Engineer: The target is an HMA domain-containing protein from Cellulomonadaceae.

Target sequence: MFRSVAGGTPGGRSQGRVVGEPRSARPYAHPVPSYRVRVVPGVLHRGVDPAAVLPAAIEAAGERTTVEAGTVEVVRGEPRITVRYEALDDQTASDVGRAVVARVGELVVVETSRVTRRSGARWYPMR

Starting minibinder sequence: QLTLTEVFDANPKTKEEKEKMIEKMKKAIKEVEEYFKNNGEPSKALEFFLKQVEYFLKKLEKQQ

Folding the sequences together gives this model.
Amino acid sequence: MFRSVAGGTPGGRSQGRVVGEPRSARPYAHPVPSYRVRVVPGVLHRGVDPAAVLPAAIEAAGERTTVEAGTVEVVRGEPRITVRYEALDDQTASDVGRAVVARVGELVVVETSRVTRRSGARWYPMR
Amino acid sequence: QLTLTEVFDANPKTKEEKEKMIEKMKKAIKEVEEYFKNNGEPSKALEFFLKQVEYFLKKLEKQQ
């Protein structure tokens, strides 16, 4: 009954995540999941430099987690920006995505936004 | 309509990777500028795209 480490840390809460992650041969850390938030920017707010929009989105994500990349696209006449970033779970990823959308919304009208999670070569919406 | 994608890797690992990113950005800018010459007035979407690419190009070139 006398463990050197205080036995006051019941394992039930945090241990569930560890149990759900079997490893076959791991000497190092396992990969951190990749997410992206995609935003279709609308009208710029008055006085805003359009060049600031993607950098601000990247910075907002970078204040919270590791950013992997930023992307700007025009697809069938529609502009969109994407920030790809790391998060350990969907909830954290959603919090990061909301922060990015809020920051972008200070600069433009946000027409749509969406966070997706990478699995293999595909990106899945989150609930 | 023109479909364009430009990716800005947050952490280029080498000088060669950074230089490749710069080359891609310059090419993307040139493609948009050629599109404007051949197709008249640029759309708001293309102007937005160009502004983002120009920002990151200038930023990377300043780190040289």

Analyst: Every structure and binding effect we discuss is predicted by computation rather than measured.

Engineer: What does E6Q do, in the binder's first strand?

Analyst: The modelled interface improves, and this becomes the running best. Both glutamate and glutamine make a backbone hydrogen bond with target Val72. Removing a negative charge may help, but the contacts don't show why.

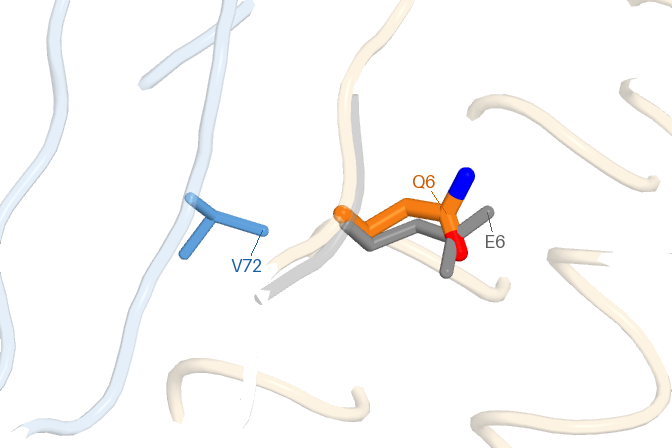
Binder edit E6Q beside target Val72, with the old side chain gray, the new one orange and target residues blue. In every panel, a dashed line is a polar contact in that particular model; some don't hold up in repeat predictions, and the text doesn't count them.

Engineer: What about Q6L with A45N, in the second helix?

Analyst: The modelled interface deteriorates sharply, so both are dropped. Binder Leu6 keeps the backbone bond. Binder Ala45 lay against target Val74 and Pro79; asparagine keeps Pro79 and bonds to the Gly77 backbone, but leaves Val74. Binder Phe48 also loses target Val72. New contacts from binder Thr3 and Val7 may be poor compensation for that nonpolar packing, though neither edit is isolated.

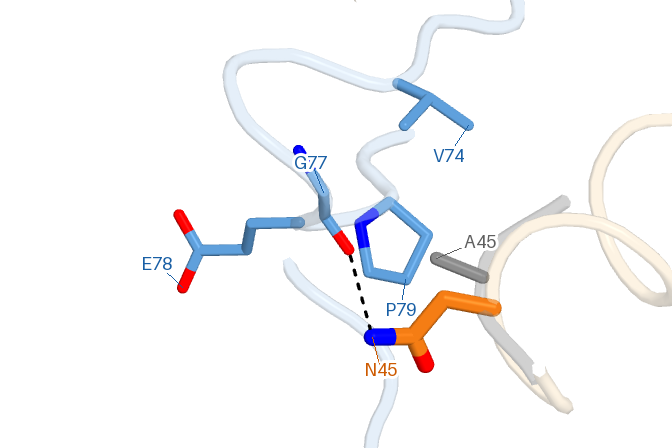
A45N near target Val74, Gly77, Glu78 and Pro79.

Engineer: And F48Y, in that same helix?

Analyst: By the model, it is far less likely to bind. Binder Phe48 nestles among target Pro41, Val53, Val72 and Ile81. Tyrosine keeps only Pro41 of these, meeting Pro50 and Pro79 instead, while binder Gln52 loses its packing against target Leu54. The added hydroxyl probably suits this greasy pocket badly and displaces the ring.

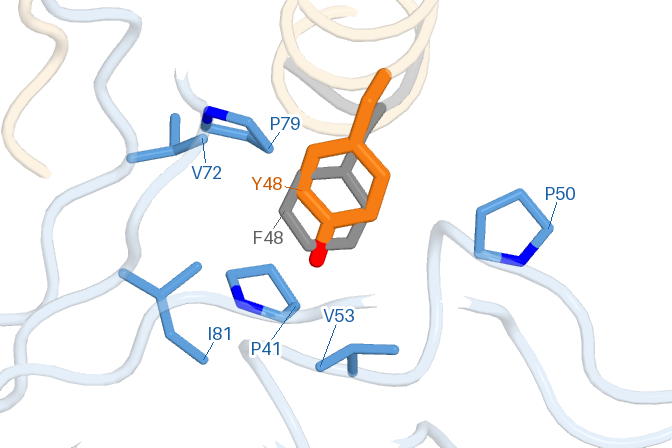
F48Y among target Pro41, Pro50, Val53, Val72, Pro79 and Ile81.

Engineer: How do the strand edits V7I and F8Q fare?

Analyst: The modelled interface deteriorates badly. Binder position 7 only grazes the target either way. Binder Phe8 covered target Leu54, Gly70 and Val72, whereas glutamine retains just the backbone bond to Gly70, and binder Ala10 loses target Glu68. I suspect the lost hydrophobic cover, but the edits come together.

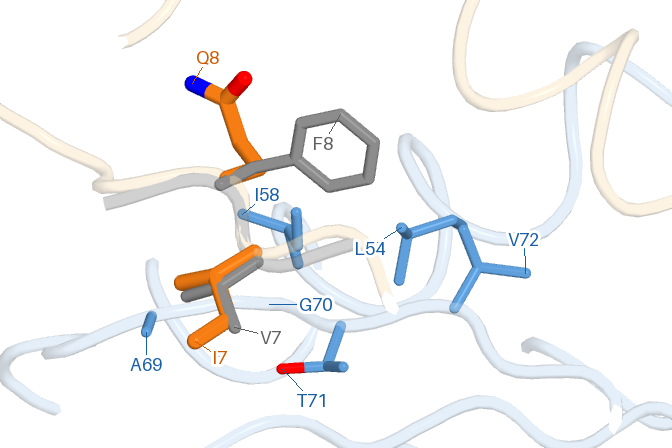
F8Q and V7I near target Leu54, Ile58 and Ala69 through Val72.

Engineer: Suppose Q6E is paired with F48A.

Analyst: That design is much less likely to bind, by the model, which cannot place it reliably on the target. Q6E merely restores the starting residue, and the starting design did dock, so suspicion falls on F48A. Alanine is presumably too small to fill the pocket of binder Phe48.

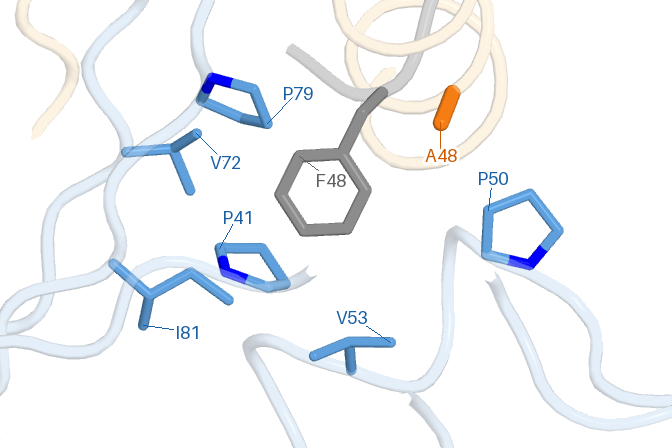
F48A with target Pro41, Val53, Val72 and Ile81.

Engineer: What happens with V7E?

Analyst: The modelled interface holds about level, so the running best stays. Where binder Val7 skimmed the target strand, glutamate rests against target Ala69 and forms a salt bridge with Arg84. Binder Phe8 loses its packing against target Gly70. An exposed charge pair may gain little, since water competes for both partners.

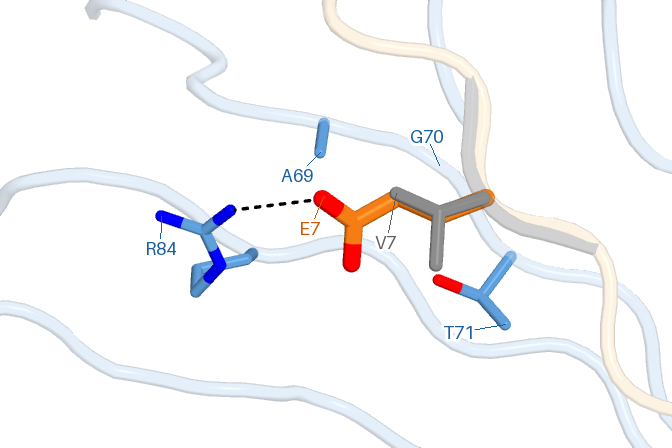
V7E beside target Ala69, Gly70, Thr71 and Arg84.

Engineer: And K44A, in the second helix?

Analyst: Predicted binding is essentially unchanged. Neither lysine nor alanine at binder position 44 has a lasting target contact, and the edit is not kept.

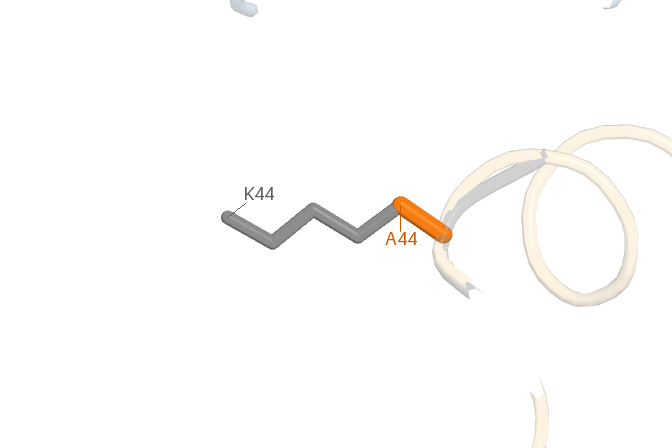
K44A, with no target residue close enough to draw.

Engineer: What about N11L, in the loop after the strand, with Q52A in the second helix?

Analyst: The modelled interface deteriorates. Binder Asn11 only brushed target Val67, and leucine makes no persistent contact. Binder Gln52 hydrogen-bonded to the backbone of target Pro50 and Leu54 and lay against Ala51, Leu54 and Val72; alanine keeps only Val72. Binder Phe48 picks up target Pro50. Losing glutamine's reach and amide seems the likelier cause, though it is not tested alone.

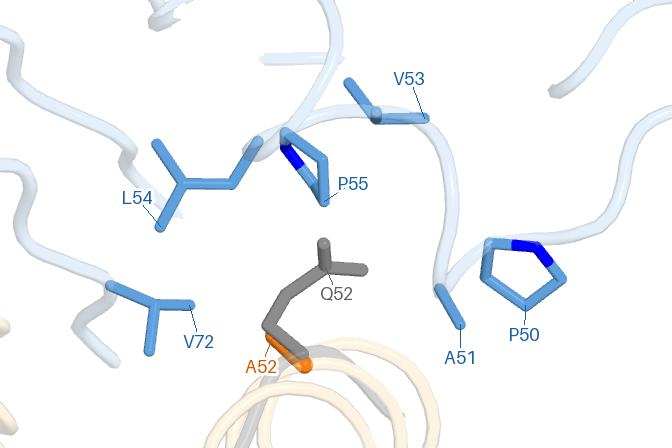
Q52A near target Pro50, Ala51, Leu54 and Val72.

Engineer: What does F8V do?

Analyst: By the model, it is about as likely to bind, and the running best stands. Valine keeps target Leu54 and the Gly70 backbone bond but gives up packing against Gly70 and Val72. Binder Ala10 loses target Glu68, while binder Asp9 gains Ile58 and a backbone bond to Gly70. A smaller hydrophobic residue seems adequate, perhaps helped by that rearrangement.

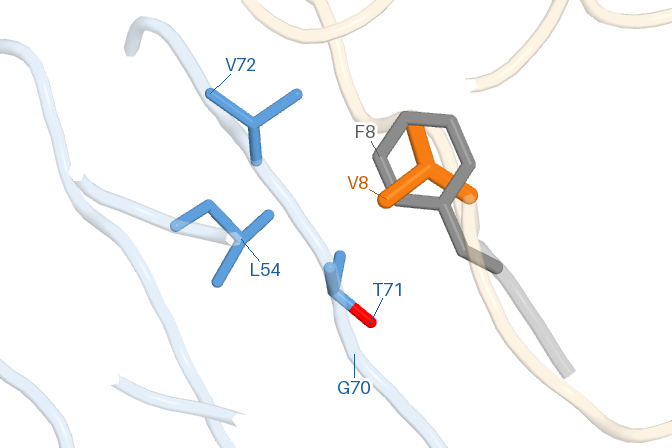
F8V beside target Leu54, Gly70, Thr71 and Val72.

Engineer: Take T3D and L4I, where the binder's strand begins.

Analyst: The modelled interface improves, and both edits join E6Q in the running best. Binder Thr3 had only glancing contacts; aspartate lies against target Val75 and hydrogen-bonds to the Arg76 backbone. Binder Ile4 keeps leucine's backbone bond with target Val74, and binder Asn11 gains one to the backbone of target Val67. Aspartate may anchor the loop, and branched isoleucine generally favors strands, but the credit cannot be divided.

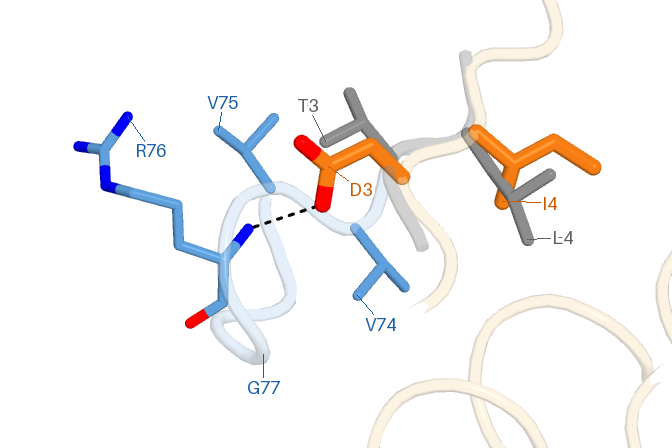
T3D and L4I alongside target Val74, Val75, Arg76 and Gly77.

Engineer: How about F8E with K51R, in the second helix?

Analyst: That pair is less likely to bind, by the model. Binder Arg51 keeps lysine's contacts with target Pro50 and Ala51 and adds a salt bridge to Asp49. Binder Glu8 keeps its backbone bond but loses all the ring's packing, and binder Asn11 loses its bond. Putting a charge by that nonpolar patch plausibly outweighs the salt bridge.

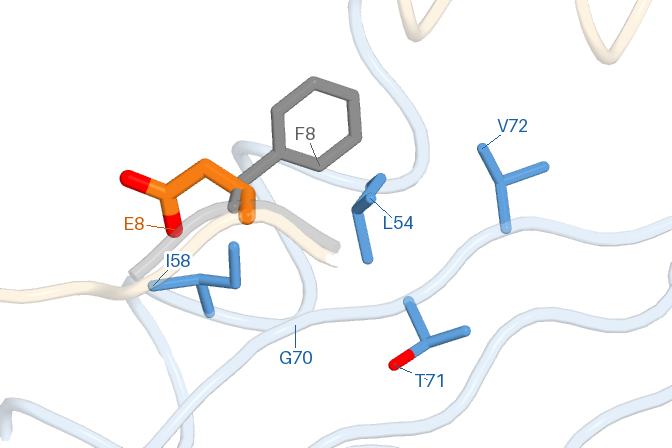
F8E near target Leu54, Ile58, Gly70 and Val72.

Engineer: And N11Q with A45G?

Analyst: The modelled interface neither improves nor deteriorates appreciably. Binder Gln11 lacks asparagine's bond to target Val67, binder Gly45 only skims target Val74 and Pro79, and binder Gln1 gains contact with target Arg76. The weakened contacts appear dispensable, and neither edit is kept.

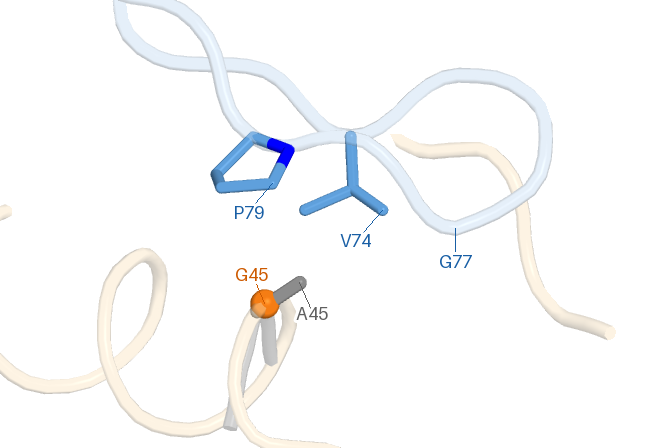
A45G near target Val74, Gly77 and Pro79.

Engineer: What follows from T5R in the strand and Y55H in the second helix?

Analyst: Little changes in predicted binding, so the running best remains. Binder Arg5 loses threonine's hydrogen bond to target Glu73 but lies against it and Thr71, without a salt bridge. Binder His55 rests on target Pro55 as tyrosine did, suggesting either ring can cover it.

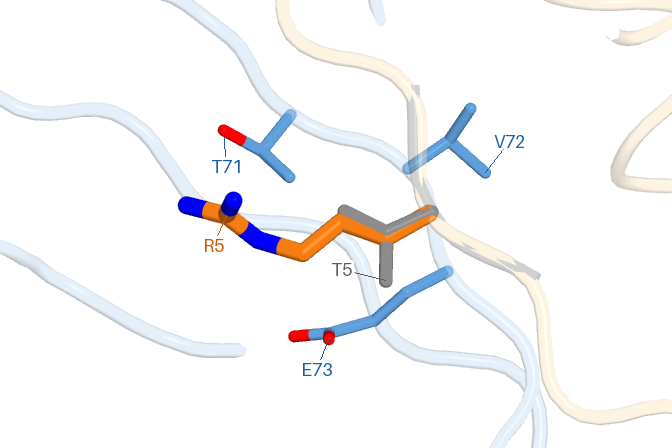
T5R beside target Thr71, Val72 and Glu73.

Engineer: What about Q1H, at the binder's tip?

Analyst: It is about equally likely to bind, by the model. Histidine gives up glutamine's bond to the backbone of target Gly77, and binder Asn11 loses its bond too. Neither seems essential, and the edit is set aside.

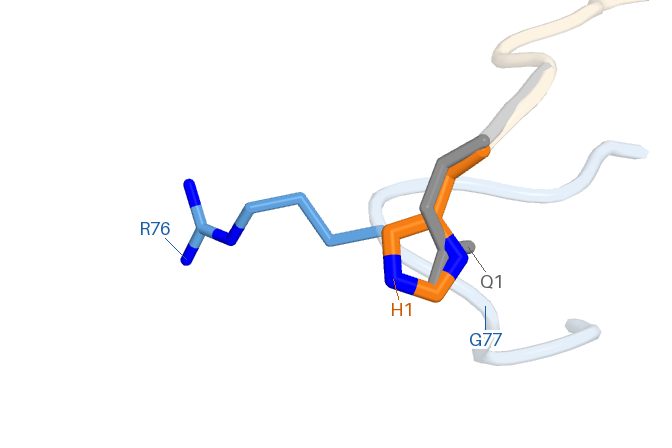
Q1H near target Arg76 and Gly77.

Engineer: And E16A, in the first helix?

Analyst: The modelled interface is about as good as before, and the running best stays. Binder position 16 has no sustained target contact with either residue. Binder Asn11 again lets go of target Val67, which suggests that bond is marginal.

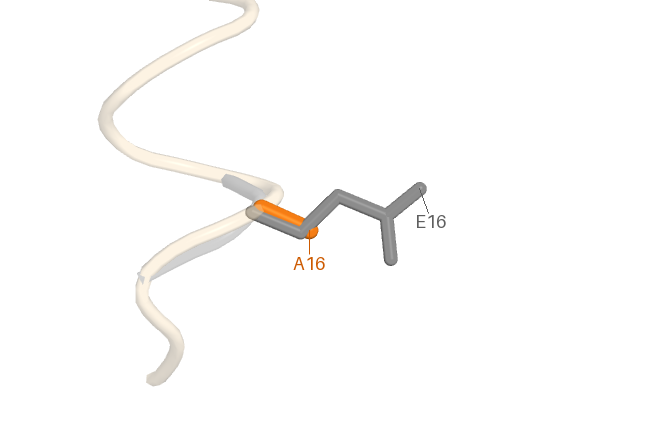
E16A, with no target residue near enough to be shown.

Engineer: How does F8N fare?

Analyst: The modelled interface deteriorates. Asparagine keeps the backbone bond with target Gly70 and adds a side-chain bond there, but loses the packing against Leu54, Gly70 and Val72. Binder Asn11's bond also goes. Since valine was tolerated, while every design with a polar residue here fell back, hydrophobic contact with target Leu54 seems to matter more than aromaticity.

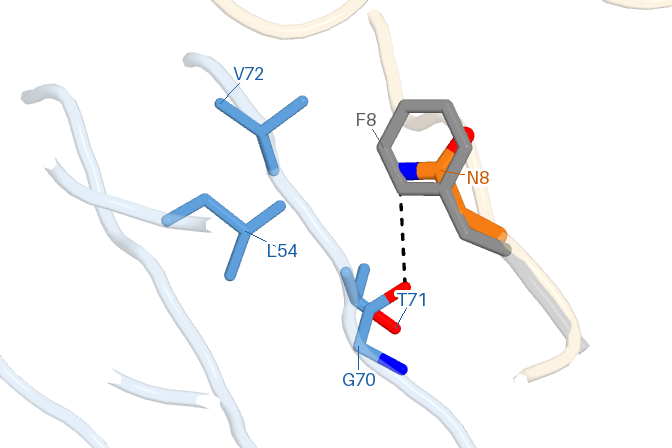
F8N beside target Leu54, Gly70, Thr71 and Val72.

Engineer: Consider A45H with F49R, both in the second helix.

Analyst: By the model, binding becomes far less likely, and no dependable bound arrangement emerges. Binder Ala45 sat against target Val74 and Pro79, and binder Phe49 covered target Val72, Glu73 and Val74. Histidine may crowd a tight spot, and arginine may force a charge onto the valines; either could be responsible.

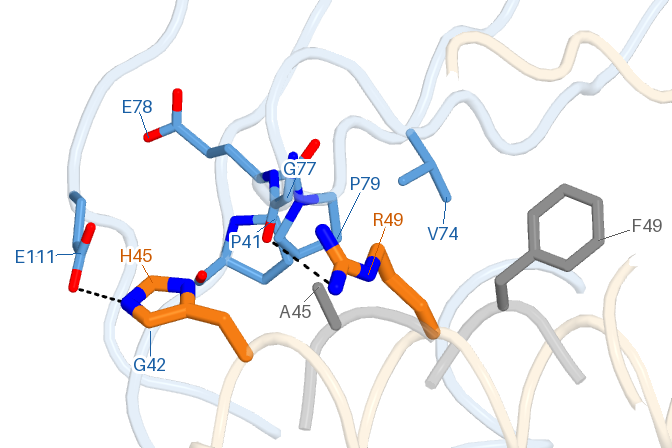
F49R and A45H near target Pro41, Val74, Gly77, Glu78 and Pro79.

Engineer: What about V7E together with E31R, in the first helix?

Analyst: The modelled interface stays roughly level, and neither is kept. Binder Glu7 again meets target Ala69 and pairs with Arg84, while binder Phe8 loses its packing against target Gly70. Binder position 31 stays clear of the target with either charge.

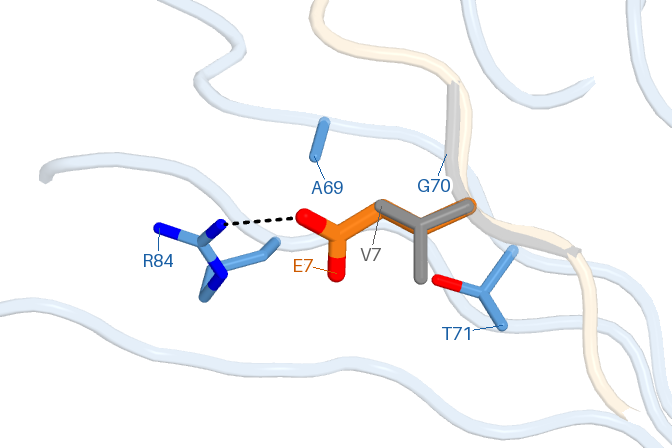
V7E near target Ala69, Gly70, Thr71 and Arg84.

Engineer: And D3F with L46K, in the second helix?

Analyst: The modelled interface deteriorates steeply. Binder Phe3 loses aspartate's hold on target Val75 and Arg76, and binder Lys46 abandons target Val74, which leucine covered. Binder Asn11's bond goes, while binder Ala45 and Phe48 gain target Glu78 and Pro79, respectively. Both edits remove contacts around the same end of the target strand, so both may contribute.

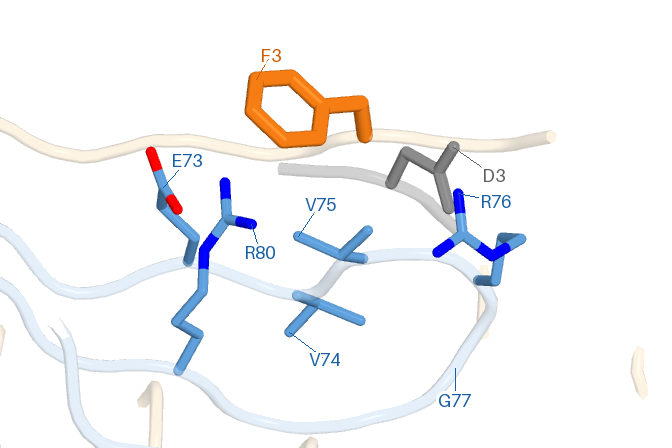
D3F near target Glu73, Val74, Val75 and Arg76.

Engineer: Which design comes out best overall?

Analyst: The one carrying T3D, L4I and E6Q. Its interface is confidently predicted, and by the model it is more likely to bind than the start.

Final sequence: QLDITQVFDANPKTKEEKEKMIEKMKKAIKEVEEYFKNNGEPSKALEFFLKQVEYFLKKLEKQQ

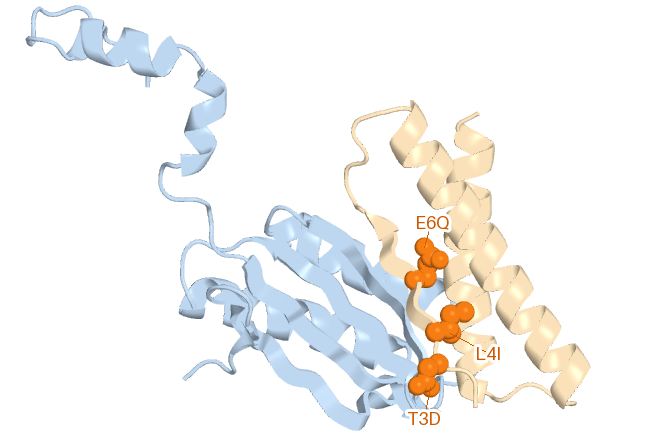
The whole final complex, with the target pale blue, the binder pale orange and side chains that differ from the start as orange spheres.

Engineer: What does this target want from a binder?

Analyst: The predictions favor a strand whose positions 4, 6 and 8 pair by backbone bonds with target Val74, Val72 and Gly70, beside a helix covering the nonpolar surface. On the binder, they favor phenylalanine at 48, a hydrophobic residue at 8, and glutamine over glutamate at 6. Paired edits suggest aspartate at 3 with isoleucine at 4, a small residue at 45, hydrophobic residues at 46 and 49, and glutamine at 52 to reach the target helix's backbone. They disfavor tyrosine or alanine at 48 and polar residues at 8. Added salt bridges and edits away from the interface bring no predicted gain, and designs that trade nonpolar packing for new polar contacts generally fare worse in the model.